# A nanobody at the helix and strand of a ketosteroid isomerase homolog

The target is a bacterial ketosteroid isomerase homolog: MGRGIDVVHTFWERVWQGLDYDAIDELVAEDFVLITGGQRIESRPAFKKWAEGFGSGFDDLTFEVVESFENHDGSRVCSLWRLTGRNNGAFGTEPDGQPIEMSGTAVWIVGEDGKLRSNKVERNAFEVYQQLTTSN

The starting binder is a nanobody: QVQLVETGGGLVQPGGSLKLSCAASGSITSRYIMGWYRQAPGKQRELVATMFSDGATKSEDSVKGRFTISRDNAKNTVYLQMNSLKPEDTAVYYCNAKNTFRGTLDYWGQGTQVTVSS

A model of the two together, with the target as the first chain:
Amino acid sequence: MGRGIDVVHTFWERVWQGLDYDAIDELVAEDFVLITGGQRIESRPAFKKWAEGFGSGFDDLTFEVVESFENHDGSRVCSLWRLTGRNNGAFGTEPDGQPIEMSGTAVWIVGEDGKLRSNKVERNAFEVYQQLTTSN
Amino acid sequence: QVQLVETGGGLVQPGGSLKLSCAASGSITSRYIMGWYRQAPGKQRELVATMFSDGATKSEDSVKGRFTISRDNAKNTVYLQMNSLKPEDTAVYYCNAKNTFRGTLDYWGQGTQVTVSS
Repeated sequence: MGRGIDVVHTFWERVWQGLDYDAIDELVAEDFVLITGGQRIESRPAFKKWAEGFGSGFDDLTFEVVESFENHDGSRVCSLWRLTGRNNGAFGTEPDGQPIEMSGTAVWIVGEDGKLRSNKVERNAFEVYQQLTTSN
Repeated sequence: QVQLVETGGGLVQPGGSLKLSCAASGSITSRYIMGWYRQAPGKQRELVATMFSDGATKSEDSVKGRFTISRDNAKNTVYLQMNSLKPEDTAVYYCNAKNTFRGTLDYWGQGTQVTVSS
């Protein structure tokens, strides 16, 4: 059974591979919580706005799911991913077109209704930020 | 591996319609992200419309309301219905298939020319 992992892969496909942020309205619970690097973003509307903002920082964004796995009942899903693109203001930096490569790990809670309930993300954003602000 | 063949291009007057087809080898239209791209002379290739593996679709802003992507999984074919064509739609149109789990493995067709001219 890959119920939870299938929903998570639909999210990866629609949102980060297709940049279809309206999928968030379909796939994500209203009370969704994103925890990313010490930030907490609550609610589906706030998450959608955050995702649109985050994605806009990259030109030619390409997103790859390297590996995914789930617990016994699919209520918890983990994905290892890689993102590449060109800097268009990522992390508030100058949009200088520098190549970006970033990787991360996302751990999801999937509800019994098949909606995404939370995502906790760790990524090498600090190292990427330092690269984007050094000598530029 | 995956072969994609586009058909249906041609010469059409402004305001006219065309329907492009992309026939795929094998049963991939339900498992891959299928896309239509176009490249006008002197411009970079741009995404026009997307068919996601779950059947959801998206048309890009430049063609929203005028172009519609659809599929027939039994025939392993995706379509692009192009209405209200304008001269700026003139381009070579390419079909693309992308493996969503692997992210970076793309297959492209040879392209079909669409020319919108009086």

The site joins a target helix, bearing His9, Glu13, Arg14 and Gln17, to the loop from Gly18 to Asp20 and the strand from Thr62 to Ser68. The nanobody meets it mainly through two binding loops, CDR2 at the helix and loop, and CDR3 at the helix and strand. Numbering is sequential along each chain, not by an antibody scheme. All structures and verdicts on binding here are computed, and none is measured.

## The binding loops at the helix

The first design combines Ile33→Val, Phe52→Leu, Thr100→Ile and Phe101→Met, and scores far below the start. Originally, the binder's Ile33, Phe52 and Thr100 all rest against target Glu13, while its Phe101 meets target His9 and Val65. The variant has no reliable placement. Several modest changes of shape may together spoil the fit, but none can be singled out.

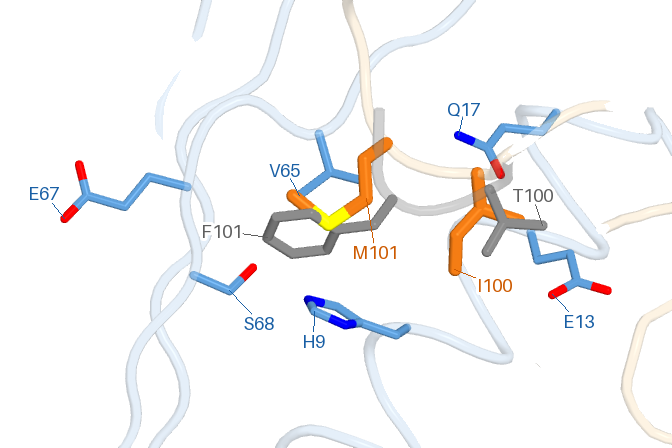
Phe101→Met and Thr100→Ile are overlaid on the earlier pose, with old side chains gray, new ones orange, and target residues, including His9, Glu13 and Val65, blue. Here and below, any dashes link polar atoms that lie close in one sampled model; the discussion ignores those that don't recur across predictions.

Phe52→Val with Ser53→Lys, both in CDR2, brings a large predicted loss. The binder's Phe52 spans target Glu13, Arg14, Gly18 and Asp20, and its Ser53 hydrogen-bonds to that glutamate through both backbone and side chain. The new contacts are uncertain, but valine probably covers too little, and lysine cannot copy a short hydroxyl's geometry.

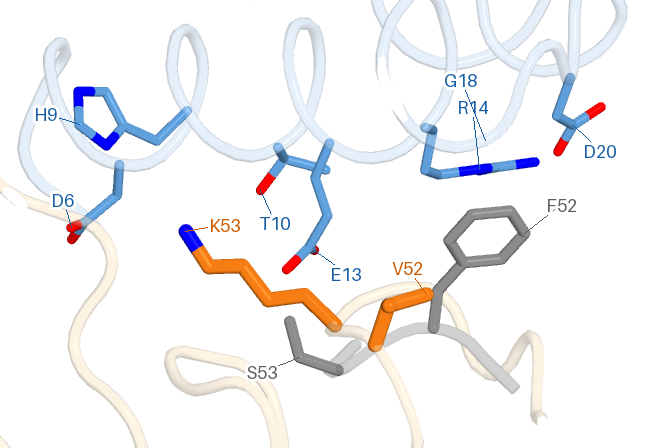
Phe52→Val and Ser53→Lys appear with target Glu13, Arg14, Gly18 and Asp20.

Pairing Ser53→His with Ala56→Asp is predicted to be very harmful. Binder Ala56 lies against target Arg14, so an acid there might seem complementary, yet no dependable pose emerges. Losing the serine hydroxyl or crowding the helix could outweigh any attraction.

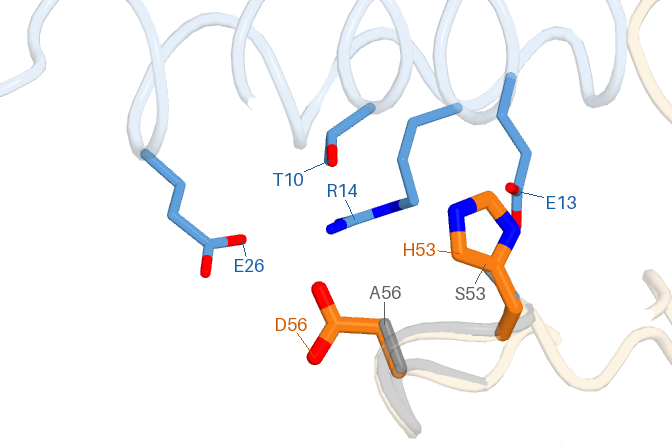
Ser53→His and Ala56→Asp are overlaid on the earlier pose near target Glu13 and Arg14.

A design with Phe52→Arg, Asp54→Ile, Ala56→Ile and Phe101→His scores far below the start, which remains the running best. It gives up two phenyl rings and the salt bridge from binder Asp54 to target Arg14. It also removes that aspartate's charge from beside target Glu13, but any relief appears insufficient, and its placement is unresolved.

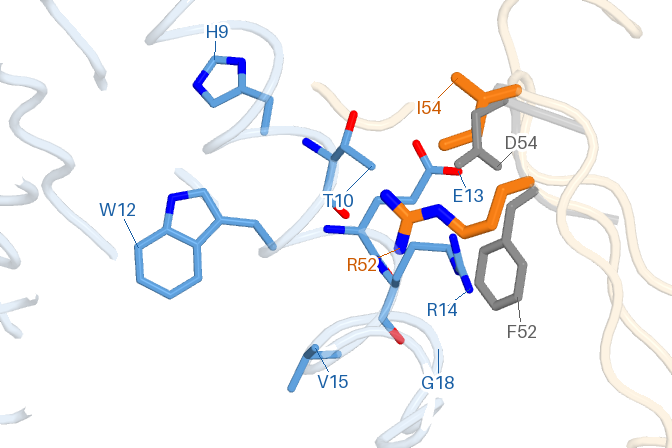
Asp54→Ile and Phe52→Arg are superposed on the earlier pose beside target Glu13, Arg14 and Gly18.

## CDR3 between helix and strand

Thr29→Val, Thr100→Ile, Thr104→Ile and Leu105→Lys together give a large predicted gain, and all pass into the running best. Binder Thr100 touches target Glu13 and makes a backbone hydrogen bond to Gln17. The isoleucine replacing it contacts target His9, Glu13, Gln17 and Val65, and pairs its backbone with that of Val65. This hydrophobic bridge from helix to strand is a plausible cause, since the other new residues make no persistent contact, although it is not tested alone. Elsewhere, binder Ile33 now reaches target Gln17, and binder Arg102 reaches target Glu64.

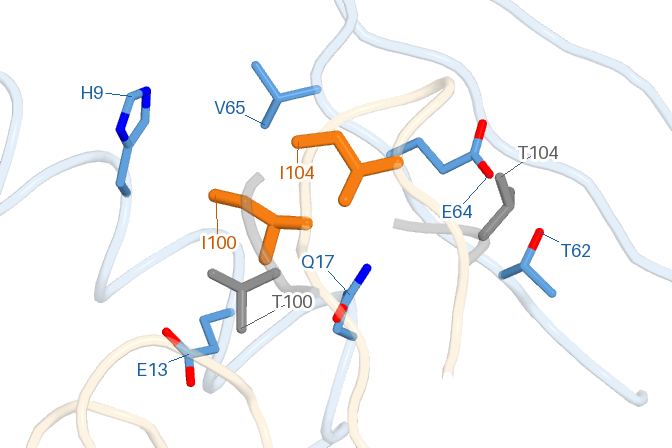
Thr100→Ile and Thr104→Ile are shown with target His9, Glu13, Gln17, Glu64 and Val65.

## CDR2 around target Glu13 and Arg14

Ser53→Thr alone is predicted to be harmless, scoring about level with the running best, and is not kept. Threonine preserves both hydrogen bonds to target Glu13 and adds some packing against it. The shared hydroxyl seems to matter more than the extra methyl.

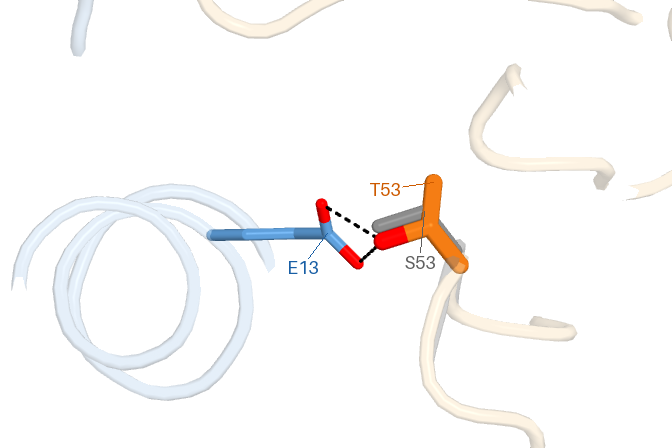
Ser53→Thr is shown beside target Glu13.

With Phe52→Asp, the predicted loss is large. The ring lying across the target's helix and loop disappears, and the binder has no settled pose. As a single substitution, this implicates position 52 directly: aspartate offers less surface and is probably repelled by target Glu13 and Asp20.

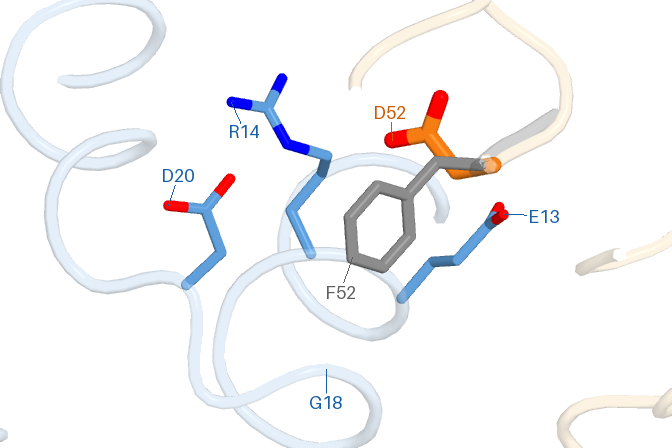
Phe52→Asp is overlaid on the earlier pose among target Glu13, Arg14, Gly18 and Asp20.

Ser53→Ala plus Ala56→Tyr scores far below the running best. Alanine cannot make the side-chain hydrogen bond to target Glu13, and tyrosine may be too bulky against target Arg14. With both changed and no trustworthy pose, either explanation remains possible.

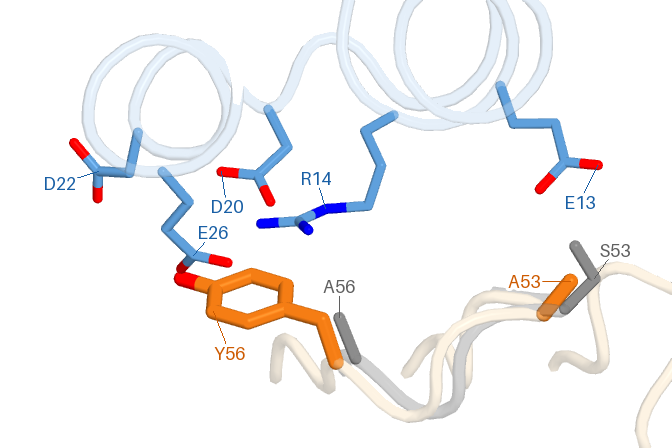
Ala56→Tyr and Ser53→Ala appear with target Glu13, Arg14 and Asp20.

## CDR3 and its neighbours along the strand

The next design carries Ile28→Thr, Arg31→Ser and Tyr32→Phe in CDR1 with Arg102→Gly in CDR3, and is predicted to be harmful. The CDR1 positions make no lasting contact before or after. Glycine keeps the backbone hydrogen bond to target Val65 but gives up the arginine's packing against target Glu64, Val66 and Arg82. That lost surface may cost more than is saved by removing a positive charge near Arg82.

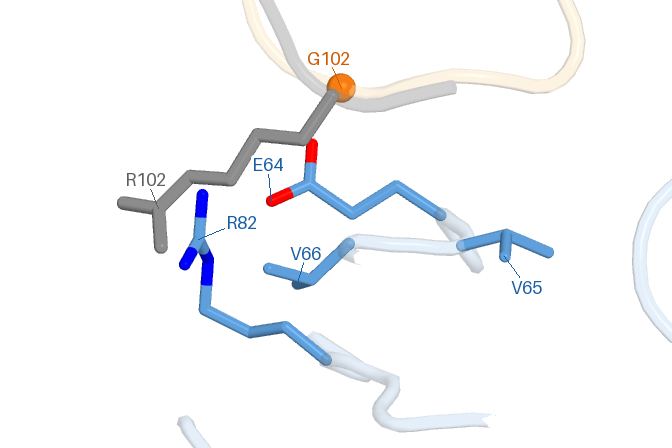
Arg102→Gly is shown with target Glu64, Val65, Val66 and Arg82.

Asn99→Asp scores above the running best and is carried forward. The asparagine only grazes target Gln17 and the aspartate has no stable partner, so direct contacts do not explain the gain. The loop may instead settle differently: binder Lys98, Ile100 and Phe101 gain contacts with target Gln17, Trp12 and Glu13, respectively. Meanwhile Ile100 stops packing against target His9 and Val65, and binder Arg102 leaves target Glu64.

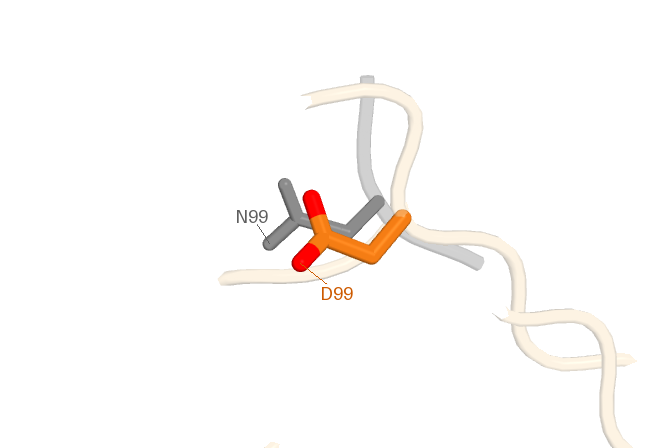
Asn99→Asp is shown with no target residue close enough to draw.

Gly103→Asp produces a large predicted loss. The glycine's backbone hydrogen-bonds to target Glu64, whereas the variant cannot be placed with confidence. Aspartate would bring a like charge toward that glutamate and may also restrict a backbone shape that glycine allows.

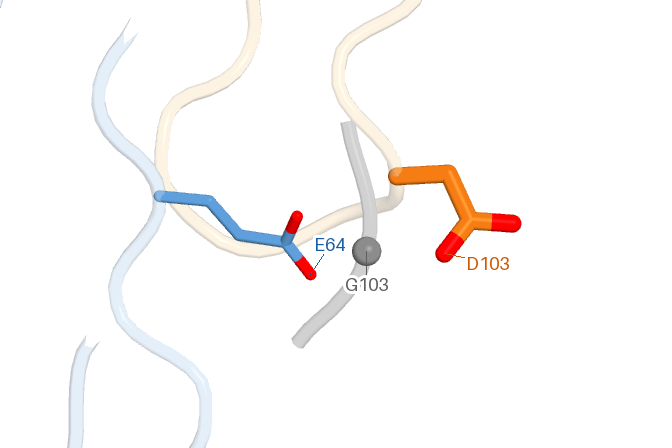
Gly103→Asp appears beside target Glu64.

Combining Phe52→Met, Ile100→Leu, Gly103→Ser and Ile104→Lys is predicted to be very harmful. In the running best, binder Ile100 fits among target Trp12, Glu13, Gln17 and Phe63, and binder Ile104 now lies against target Thr62 and Glu64. The design alters both, along with the CDR2 ring and the glycine, and yields no clear pose from which to apportion the loss.

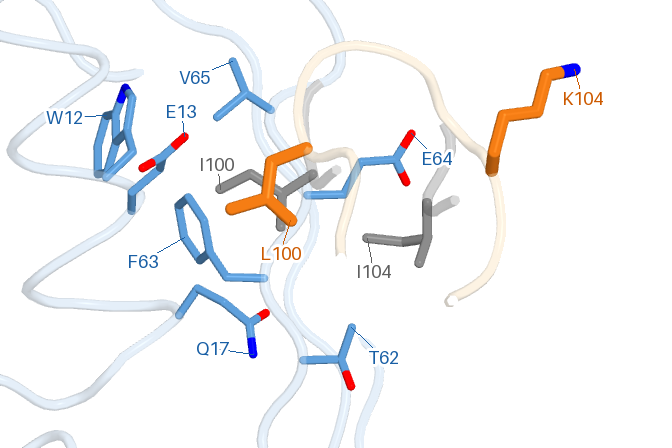
Ile100→Leu and Ile104→Lys are overlaid on the earlier pose with target Trp12, Gln17, Thr62, Phe63 and Glu64.

Phe52→Val, Asp54→Asn, Ile100→Arg and Arg102→Lys together score far below the running best. The new contacts are unknown. Asparagine cannot keep the salt bridge to target Arg14, valine shortens the reach of position 52, and arginine probably suits the space by target Trp12 and Phe63 poorly.

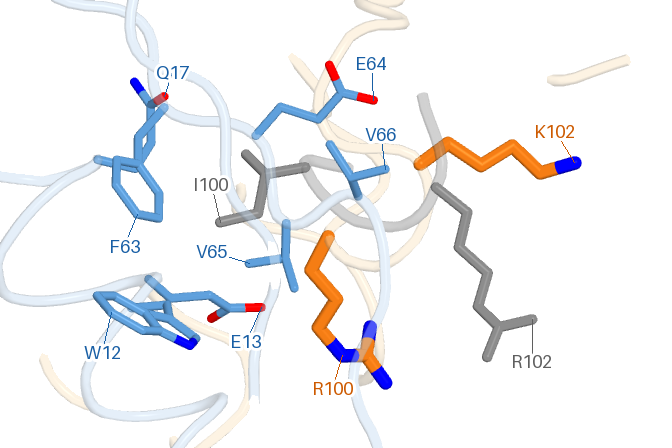
Ile100→Arg and Arg102→Lys are superposed on the earlier pose near target Trp12, Phe63 and Val65.

For Arg31→Lys with Arg102→Gly, the predicted loss is large. Binder position 31 loses only a glancing contact with target Glu13. This time, however, glycine loses the backbone bond to target Val65 and merely brushes the strand, while binder Ile104 leaves target Thr62. Both designs containing Gly102 fall behind, suggesting that a side chain here steadies the loop, though neither isolates it.

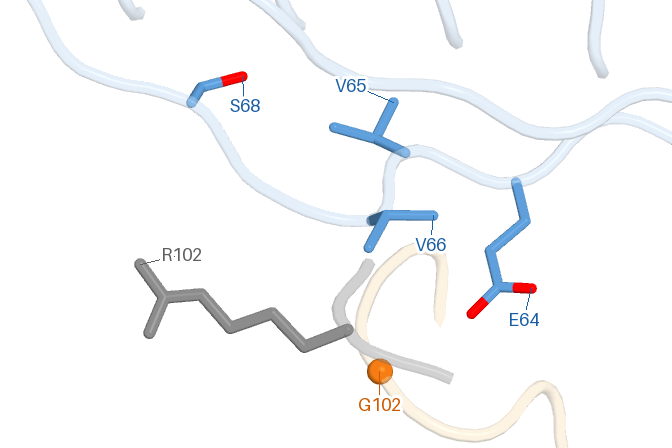
Arg102→Gly is shown with target Glu64, Val65, Val66 and Ser68.

Asp99→Tyr with Arg102→Tyr is predicted to be helpful, and the design becomes the running best. Binder position 99 still has no regular contact. At 102, where arginine by now offers only the backbone bond to target Val65, tyrosine keeps that bond and lies against target Val66 and Glu67. A broad, neutral ring on the strand is a likely reason, but an indirect effect from Tyr99 cannot be excluded.

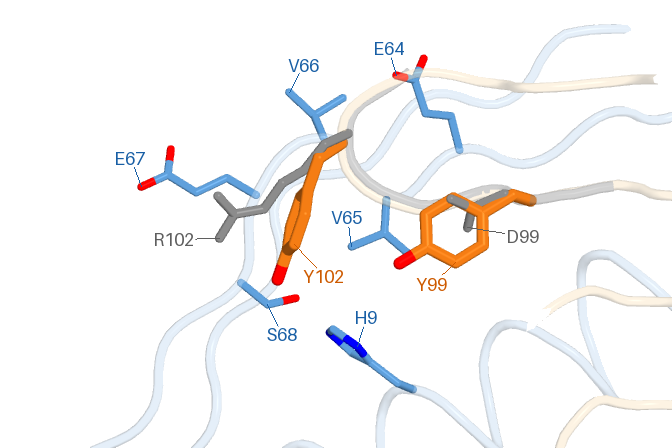
Arg102→Tyr and Asp99→Tyr appear with target Val65, Val66 and Glu67.

## The whole interface

This design is the best overall and scores far above the start. It carries Thr29→Val, Asn99→Tyr, Thr100→Ile, Arg102→Tyr, Thr104→Ile and Leu105→Lys.

Its sequence is: QVQLVETGGGLVQPGGSLKLSCAASGSIVSRYIMGWYRQAPGKQRELVATMFSDGATKSEDSVKGRFTISRDNAKNTVYLQMNSLKPEDTAVYYCNAKYIFYGIKDYWGQGTQVTVSS

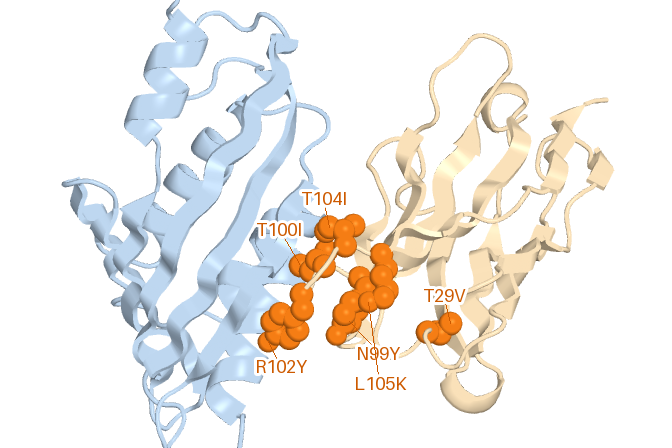
The final complex shows the target in pale blue and the binder in pale orange, with side chains that differ from the start as orange spheres.

At the helix and loop, the predictions favor the original CDR2: a phenyl ring at binder position 52, a small hydroxyl side chain at 53 for target Glu13, and, less certainly, an acid at 54 and a small residue at 56 for target Arg14. In CDR3 they favor hydrophobic Ile100 and Phe101 between helix and strand, Tyr102 along the strand, and glycine at 103, with backbone hydrogen bonds to target Glu64 and Val65 intact. The preferences at 100 to 102 rest on combined substitutions.

The clearest thing to avoid is aspartate at binder position 52 or 103, each close to acidic target residues. More tentatively, the predictions disfavor shrinking the ring at 52, removing the hydroxyl at 53, placing a charge at 100, or stripping the side chain from 102.